Side-chain changes in a minibinder against a DRTGG domain-containing protein

The target was a DRTGG domain-containing protein from Bacillota.

Target sequence: MTLREIQSCLEAQVCCCEDSLDRKVCSGCGADLMSDVLAFVKDDTLLLSGMNNTHVVRTAEMLDVPCIVMVRGKVPHEDVLEMAREAGVVIMYTQLSMFTACGILYEKGLRGCAPAESGGSHG

Starting binder: SPGDPYYIPPPDMSRAFEIAEELKGQVPRDISLDEAMEAARRFLREHGEELSEHTIEVIGLLILRMLAK

Structure prediction before any mutation:
């Protein structure tokens, strides 16, 4: 799915990096804990989150995440947007809940990630 | 939220990145999560630091992700 298709499906508002909406994601991950992001998110993964802080963007940059979707109408703070612009990470927000947003994308064929590369077990 | 007895405090991400960057060059590339977390605990003991268990887990996961790149 392209980020443009995701924006349309979720009725999301793009907040930065709108020139990158033709980028594709191969999987999706909904997470509200940083350890879950680090355990399950891969490159080319769409991250859906209620976390509204710069550490989410820094982590997304490290993991080569192309886009963060803020759920429940959480408008990203300006410091979050500034970091996202520098990192080239698209941020959009949707009024939808995490479950509904993930369900819509799953219905469109997006699937979850397997656990990140071997070298450890997260459980 | 703070005040909930089951609240997990946010990790100290800035310190976690610093420790993970230092340790990634000192551990095997195939290190397990448990071994990476133990390396982080040893580092903290040697430096007289205390960080939450959630931050220690984040350090371990960062080490694994940095080594996989």
């Amino acid at each position: 799915m392209t980020l443009r298709e995701i924006q349309s499906c979720l009725e999301a508002q793009v907040c930065c990096c709108e020139d990158s909406l033709d980028r594709k994601v191969c999987s999706g991950c909904g997470a509200d804990l940083m350890s879950d992001v680090l355990a399950f998110v891969k490159d080319d993964t769409l991250l859906l989150s209620g976390m509204n802080n710069t550490h989410v963007v820094r982590t997304a940059e490290m993991l080569d995440v192309p886009c963060i979707v803020m759920v429940r109408g959480k408008v990203p703070h300006e410091d979050v947007l500034e970091m996202a612009r520098e990192a080239g990470v698209v941020i959009m927000y949707t009024q939808l809940s995490m479950f509904t947003a993930c369900g819509i994308l799953y219905e469109k064929g997006l699937r979850g990630c397997a656990p990140a590369e071997s070298g450890g077990s997260h459980g | 939220s703070p005040g909930d007895p089951y609240y997990i405090p946010p990790p100290d991400m800035s310190r976690a990145f610093e420790i993970a960057e230092e340790l990634k060059g000192q551990v095997p590339r195939d290190i397990s999560l448990d071994e990476a977390m133990e390396a982080a605990r040893r580092f903290l003991r040697e430096h007289g630091e205390e960080l939450s268990e959630h931050t220690i887990e984040v350090i371990g996961l960062l080490i694994l992700r940095m080594l996989a790149k």

All structures and changes in binding described here were computed, and none was confirmed by measurement.

The first step, F17R, replaced a phenylalanine in the binder's first helix that packed against target R58 and M62. It left a weaker predicted binder, one that could not be placed on the target with confidence. Arginine probably suited neither neighbour, bringing a like charge to target R58 and taking an aromatic face away from the methionine.

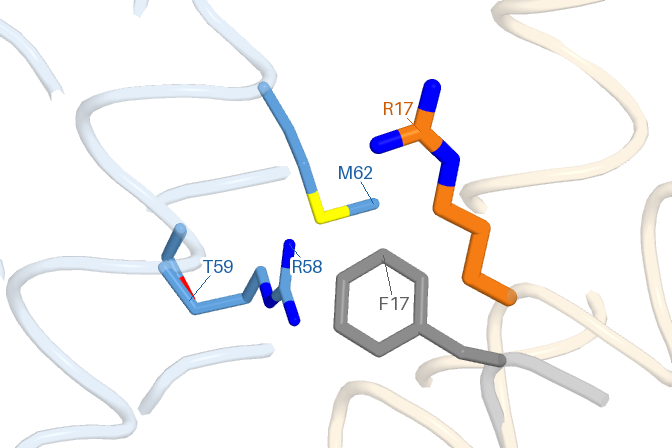
F17R beside target R58, T59 and M62, with the old side chain in gray, the new one in orange and target residues in blue. In every panel, a dashed line is a polar contact in that particular model; the discussion ignores those that don't recur across predictions.

R65M changed an arginine in the binder's third helix that hydrogen-bonded to the backbone of target L38 and V41 and packed against target L63. The prediction placed it below the current lead, still the starting design. No reliable model of the complex emerged. Methionine is long and flexible but cannot donate hydrogen bonds, which suggested that the arginine's polar tip mattered.

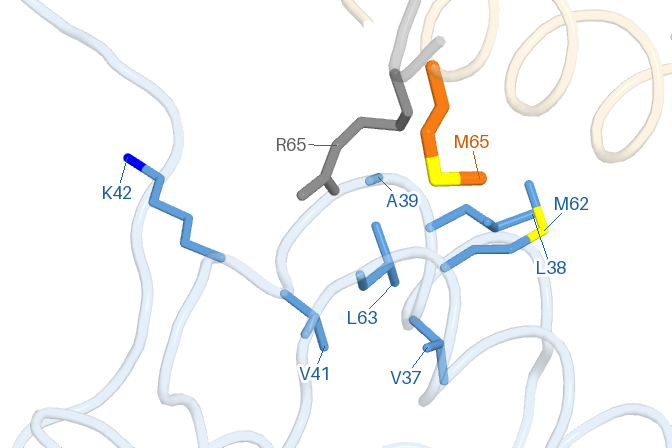
R65M with target L38, V41, L63 and nearby residues.

R65V/K69F replaced the same arginine along with the binder's terminal lysine, which hydrogen-bonded to the backbone of target M62. The predicted consequence was weakened binding. The binder's position became uncertain. Neither new side chain could bond to the target backbone, a plausible cause, although the two effects could not be separated.

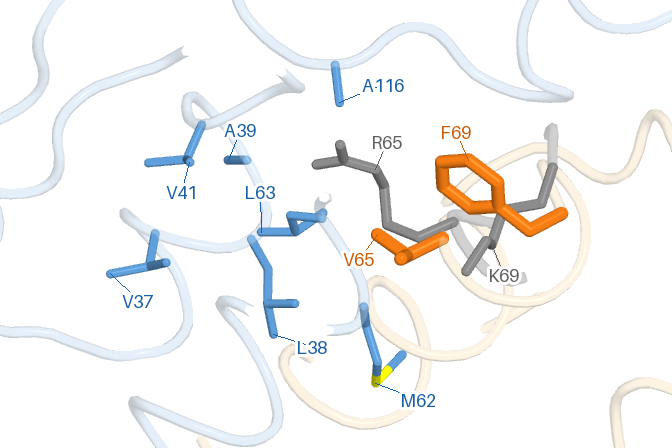
R65V/K69F with target L38, V41, M62, L63 and their neighbours.

V58Q altered a valine in the binder's third helix that rested against target S35 and L38. It gave a weaker binder in the prediction, with no dependable arrangement of the two proteins. A longer, polar side chain may have been hard to accommodate where a compact hydrocarbon had met the target helix.

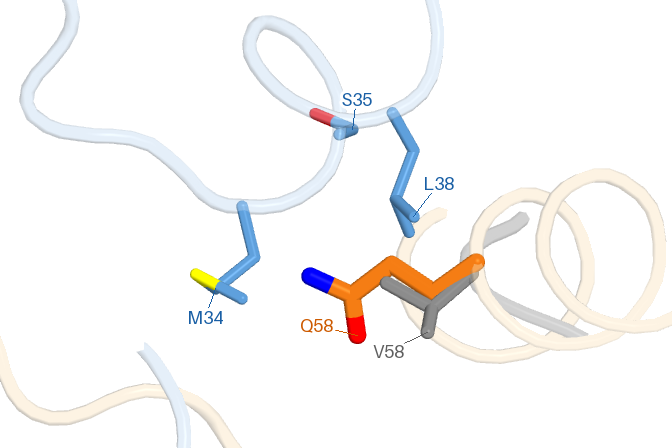
V58Q opposite target M34, S35 and L38.

L62I exchanged a binder leucine, packed against target L38 and M62, for its isomer. The computed result was about level with the current lead, and the mutation was not kept. Isoleucine still touched target L38 but no longer M62. Retaining a hydrophobic group of the same size against L38 was apparently enough.

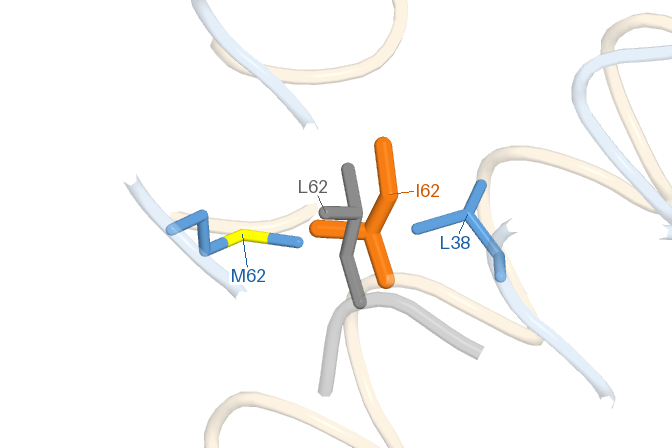
L62I beside target L38 and M62.

L61I made the same exchange one position earlier, where the binder's leucine lay across target S35, L38 and A39. Here the expected consequence was weakened binding, and the complex could not be modelled confidently. Isoleucine branches closer to the backbone than leucine does, so this site probably depended on shape as well as hydrophobicity.

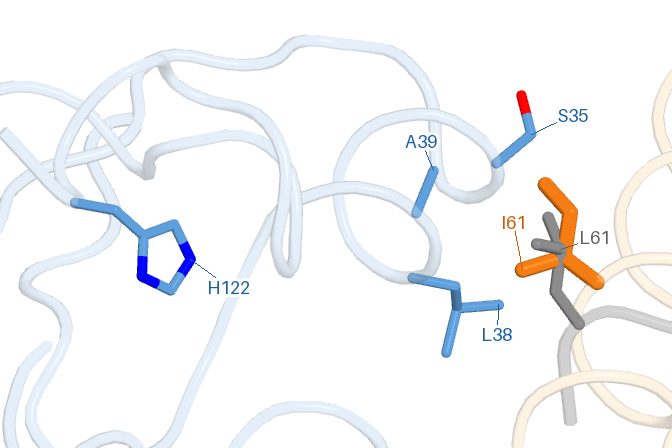
L61I with target S35, L38, A39 and H122.

H54D/R65Y replaced the binder histidine that hydrogen-bonded to target S35, together with the arginine that held the backbone of target L38 and V41. The pair left a weaker predicted binder, without a trustworthy placement. Losing the arginine may have been sufficient, as it had been with R65M, so little could be concluded about the aspartate.

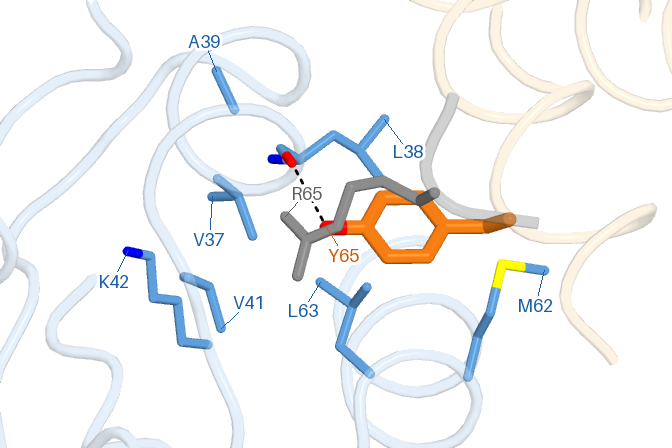
R65Y with target L38, V41, L63 and surrounding residues.

F17W returned to the binder phenylalanine that packed against target R58 and M62. The prediction put it above the current lead, and it was carried forward. Tryptophan kept both partners. Elsewhere, binder R65 gained contact with target M62, while binder V58 lost contact with target L38. The larger ring probably offered more surface to the methionine and the arginine, without the repelling charge of F17R.

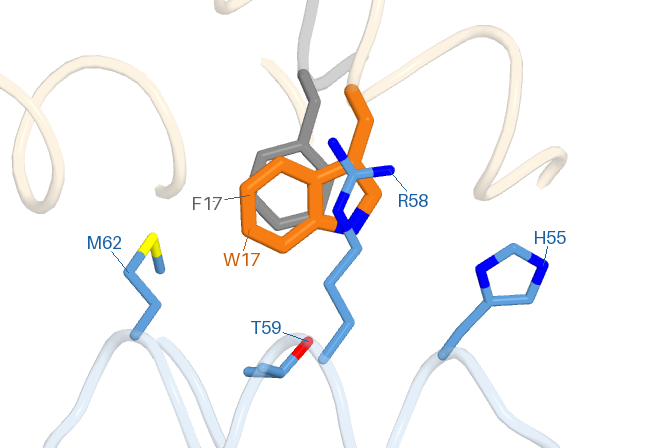
F17W among target H55, R58, T59 and M62.

P9S/E57L changed a binder loop proline with no steady target contact and a third-helix glutamate that packed against target S35. The computed consequence was strengthened binding, and both mutations joined the current lead. Binder S9 made no lasting contact, and L57 still lay against target S35. Binder Y6 now reached target L33, binder W17 added target T59, and binder R65 traded its contact with target M62 for one with A116. Leucine may have packed at less cost than a charged group, or serine may have freed the loop, but neither mutation was tested alone.

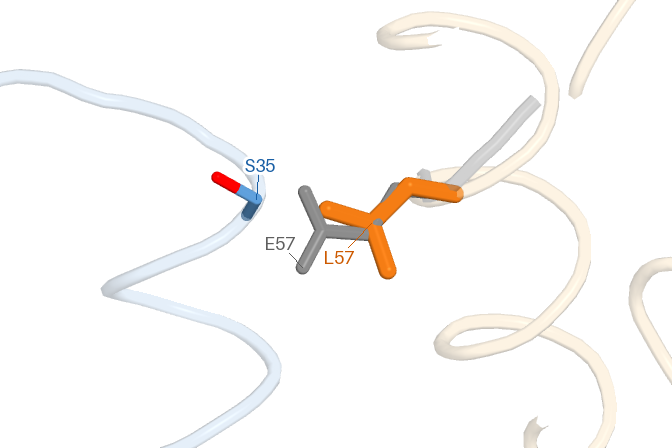
E57L against target S35.

H54E replaced a binder histidine that by then only grazed target S35. It left an about equally good binder in the prediction and was not adopted. The glutamate formed a hydrogen bond to S35, but three contacts disappeared: binder Y6 with target L33, binder W17 with target T59, and binder M66 with target M62. The gain and the losses may have cancelled.

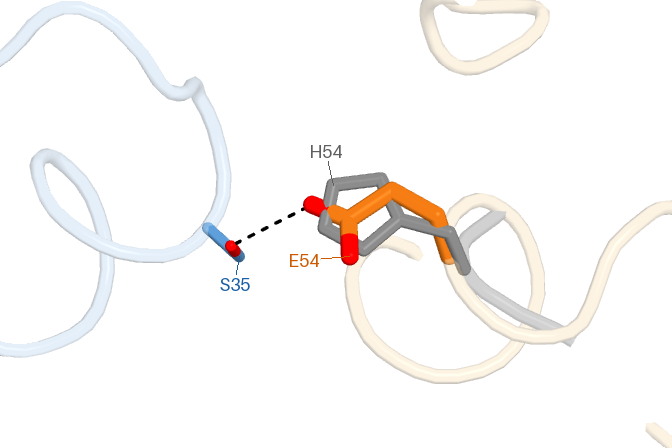
H54E next to target S35.

S14D altered a serine in the binder's first helix that made only marginal contact with target H55. The calculation placed it above the current lead, which it replaced. Aspartate formed a hydrogen bond to H55. A carboxylate is a good acceptor for a histidine ring, and it probably turned a glancing contact into a specific one.

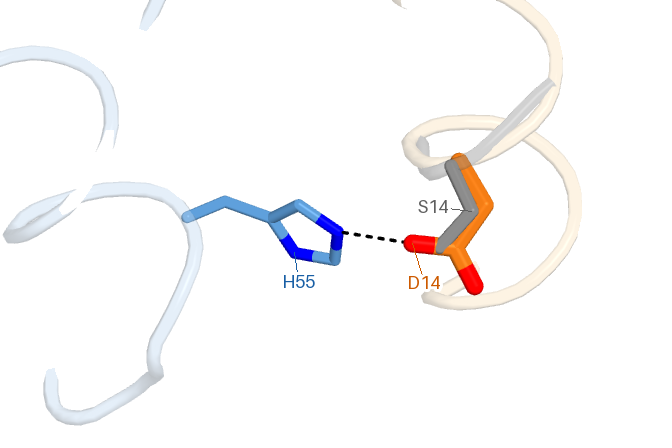
S14D facing target H55.

P11A/H54E changed a first-helix proline that had no persistent target contact and the binder histidine that, in this lead, hydrogen-bonded to target S35. The predicted consequence was strengthened binding, and both mutations were retained. Binder A11 made no steady contact either, and E54 took over the bond to S35, so the contacts did not explain the gain. Alanine might have favored the helix, and glutamate might have been a better acceptor for the serine, but this step could not apportion the credit.

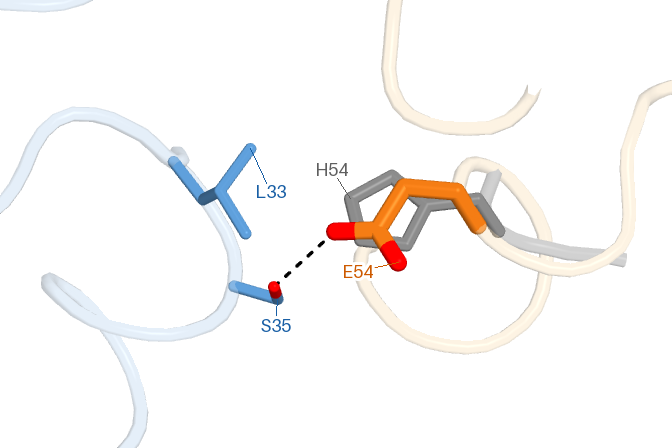
H54E near target L33 and S35.

V58L/K69I replaced the binder valine, now packed against target M34 and S35, and the terminal lysine, which bonded to the backbone of target M62 and formed a salt bridge with target D64. The result was a far weaker predicted binder. Binder L58 touched target M34 and L38 but lost S35, while I69 merely packed against target M62. The loss of both polar links, crowding by the larger leucine, or the two together could have been responsible.

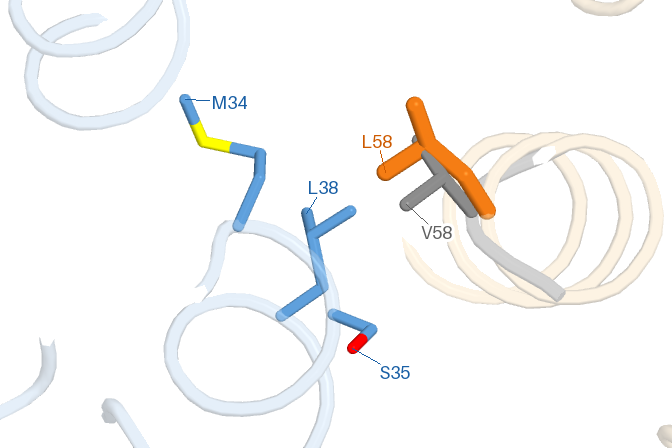
V58L beside target M34, S35 and L38.

F43Y/E54H changed a phenylalanine in the binder's second helix, which had no regular contact with the target, and the glutamate bonded to target S35. The prediction put the pair below the current lead. The tyrosine likewise formed no steady contact, and the histidine only brushed S35, although binder W17 regained target T59. The lost hydrogen bond was one possible cause, but an effect of the tyrosine within the binder could not be excluded.

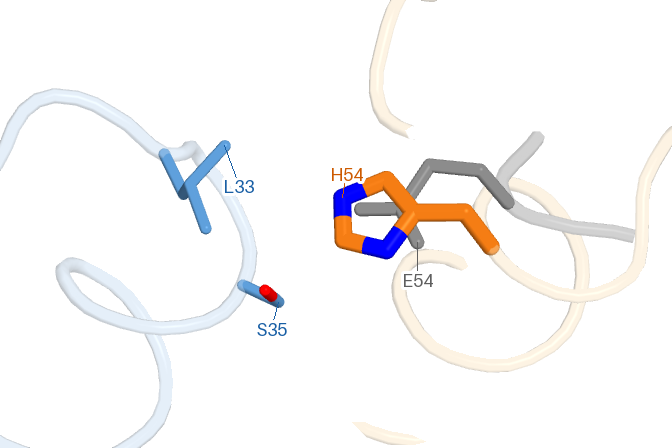
E54H with target L33 and S35.

D14E/L62N lengthened the binder aspartate that bonded to target H55 and replaced the leucine packed against target L38 and M62. The computed consequence was greatly weakened binding. Binder E14 left H55 for a salt bridge with target R58, binder N62 touched only target L38, and binder K69 gained packing against target M62. Since L62I had lost the methionine contact at little apparent cost, likelier causes were the polar amide in a hydrophobic patch and the broken bond to H55, in unknown proportion.

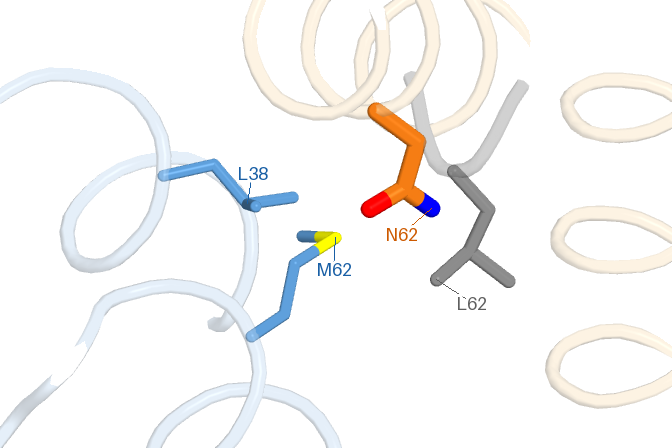
L62N beside target L38 and M62.

E54H was then tried alone, replacing the binder glutamate that hydrogen-bonded to target S35. It left a weaker predicted binder. The histidine still bonded to S35 and binder W17 gained target T59, so the contacts offered no explanation. The comparison did isolate a preference for glutamate in this lead, and implied that F43Y was not needed for the earlier decline. That preference seemed to depend on the surrounding sequence, since the two residues had been about level before S14D and P11A.

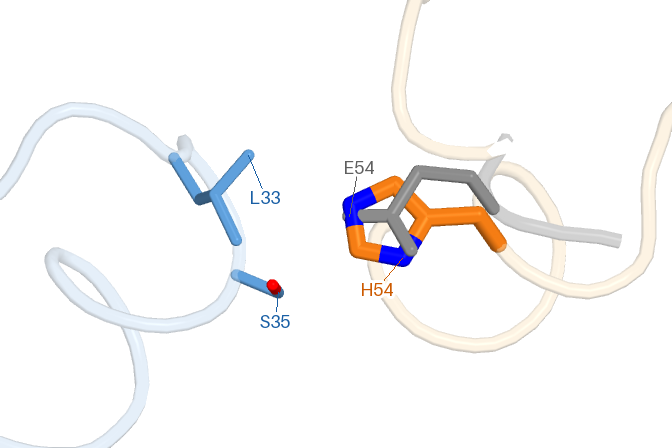
E54H alongside target L33 and S35.

E54D/R65A shortened both the binder glutamate bonded to target S35 and the arginine that engaged target L38, V41 and L63. The prediction placed it far below the current lead. The aspartate had no steady contact, the alanine touched only target M62, and binder V58 lost target M34. Aspartate was probably too short to reach the serine, and alanine could not supply the backbone hydrogen bonds. Either loss may have contributed.

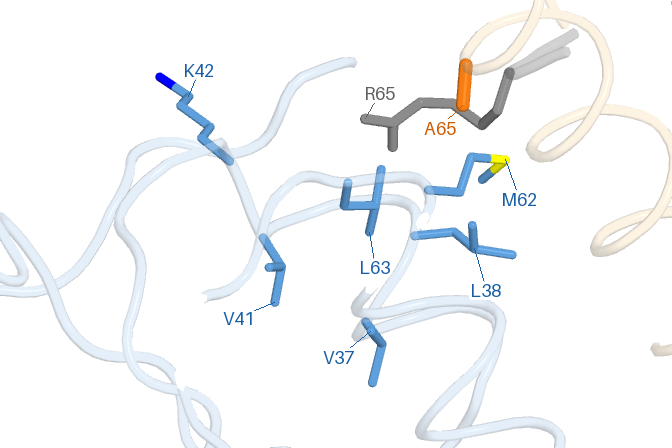
R65A with target L38, V41, M62, L63 and adjacent residues.

D14M/R65F put hydrophobic side chains in place of the binder aspartate bonded to target H55 and the arginine bonded to the backbone of target L38 and V41. The expected consequence was greatly weakened binding. The prediction settled on no convincing complex. Nonpolar bulk apparently could not stand in for these hydrogen bonds, although the share of each mutation was unknown.

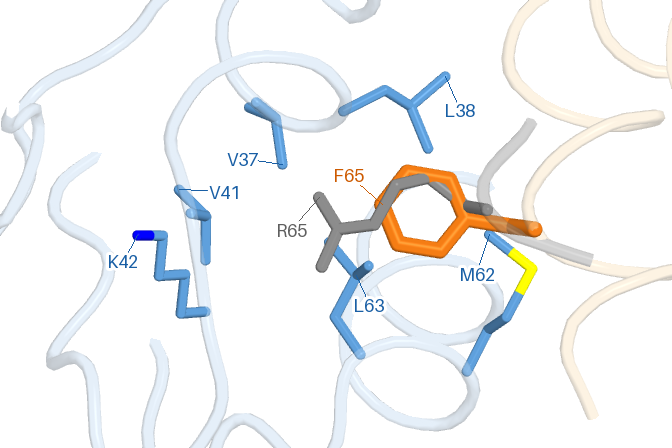
R65F with target L38, V41, L63 and the residues around them.

The best design overall was the one reached with P11A/H54E. It carried P9S/P11A/S14D/F17W/H54E/E57L, had a confidently modelled interface, and was predicted to bind far better than the starting design.

Final binder: SPGDPYYISPADMDRAWEIAEELKGQVPRDISLDEAMEAARRFLREHGEELSEETILVIGLLILRMLAK

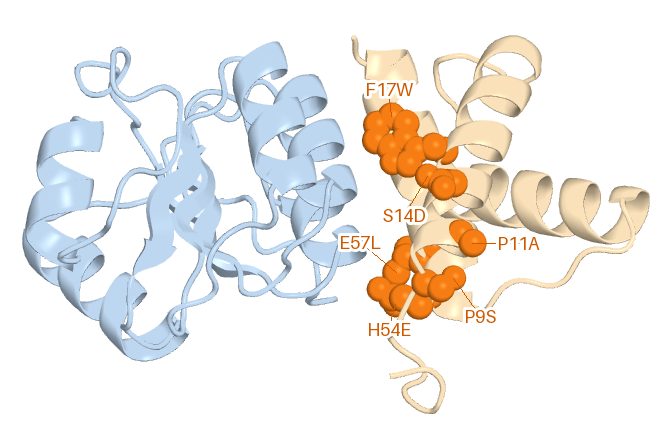
The whole final complex, with the target in pale blue, the binder in pale orange and side chains that differ from the start as orange spheres.

The predictions favored a binder that laid hydrophobic side chains across two target helices, one bearing M34, S35, L38 and A39 and the other H55, R58 and M62. On the binder, position 17 did best with a large aromatic ring, tryptophan, and poorly with arginine. Position 61 preferred leucine to isoleucine, whereas position 62 accepted either. Position 58 did best as a compact valine, with glutamine disfavored and leucine seen only in an unfavorable pair. Binder L57, introduced together with S9, covered target S35. Binder Y6, M13 and M66 completed the packing but were never varied.

Around this core, the predictions favored polar side chains of the right reach: binder D14 for target H55, binder E54 for target S35, binder R65 for the backbone of target L38 and V41, and binder K69 for the backbone of target M62 and the charge of D64. Every design lacking R65 fared worse, while the support for K69 came only from paired mutations. The changes to avoid, on this computed evidence, were replacing these hydrogen-bonding groups with nonpolar ones, placing a positive charge beside target R58, and putting polar amides against target L38.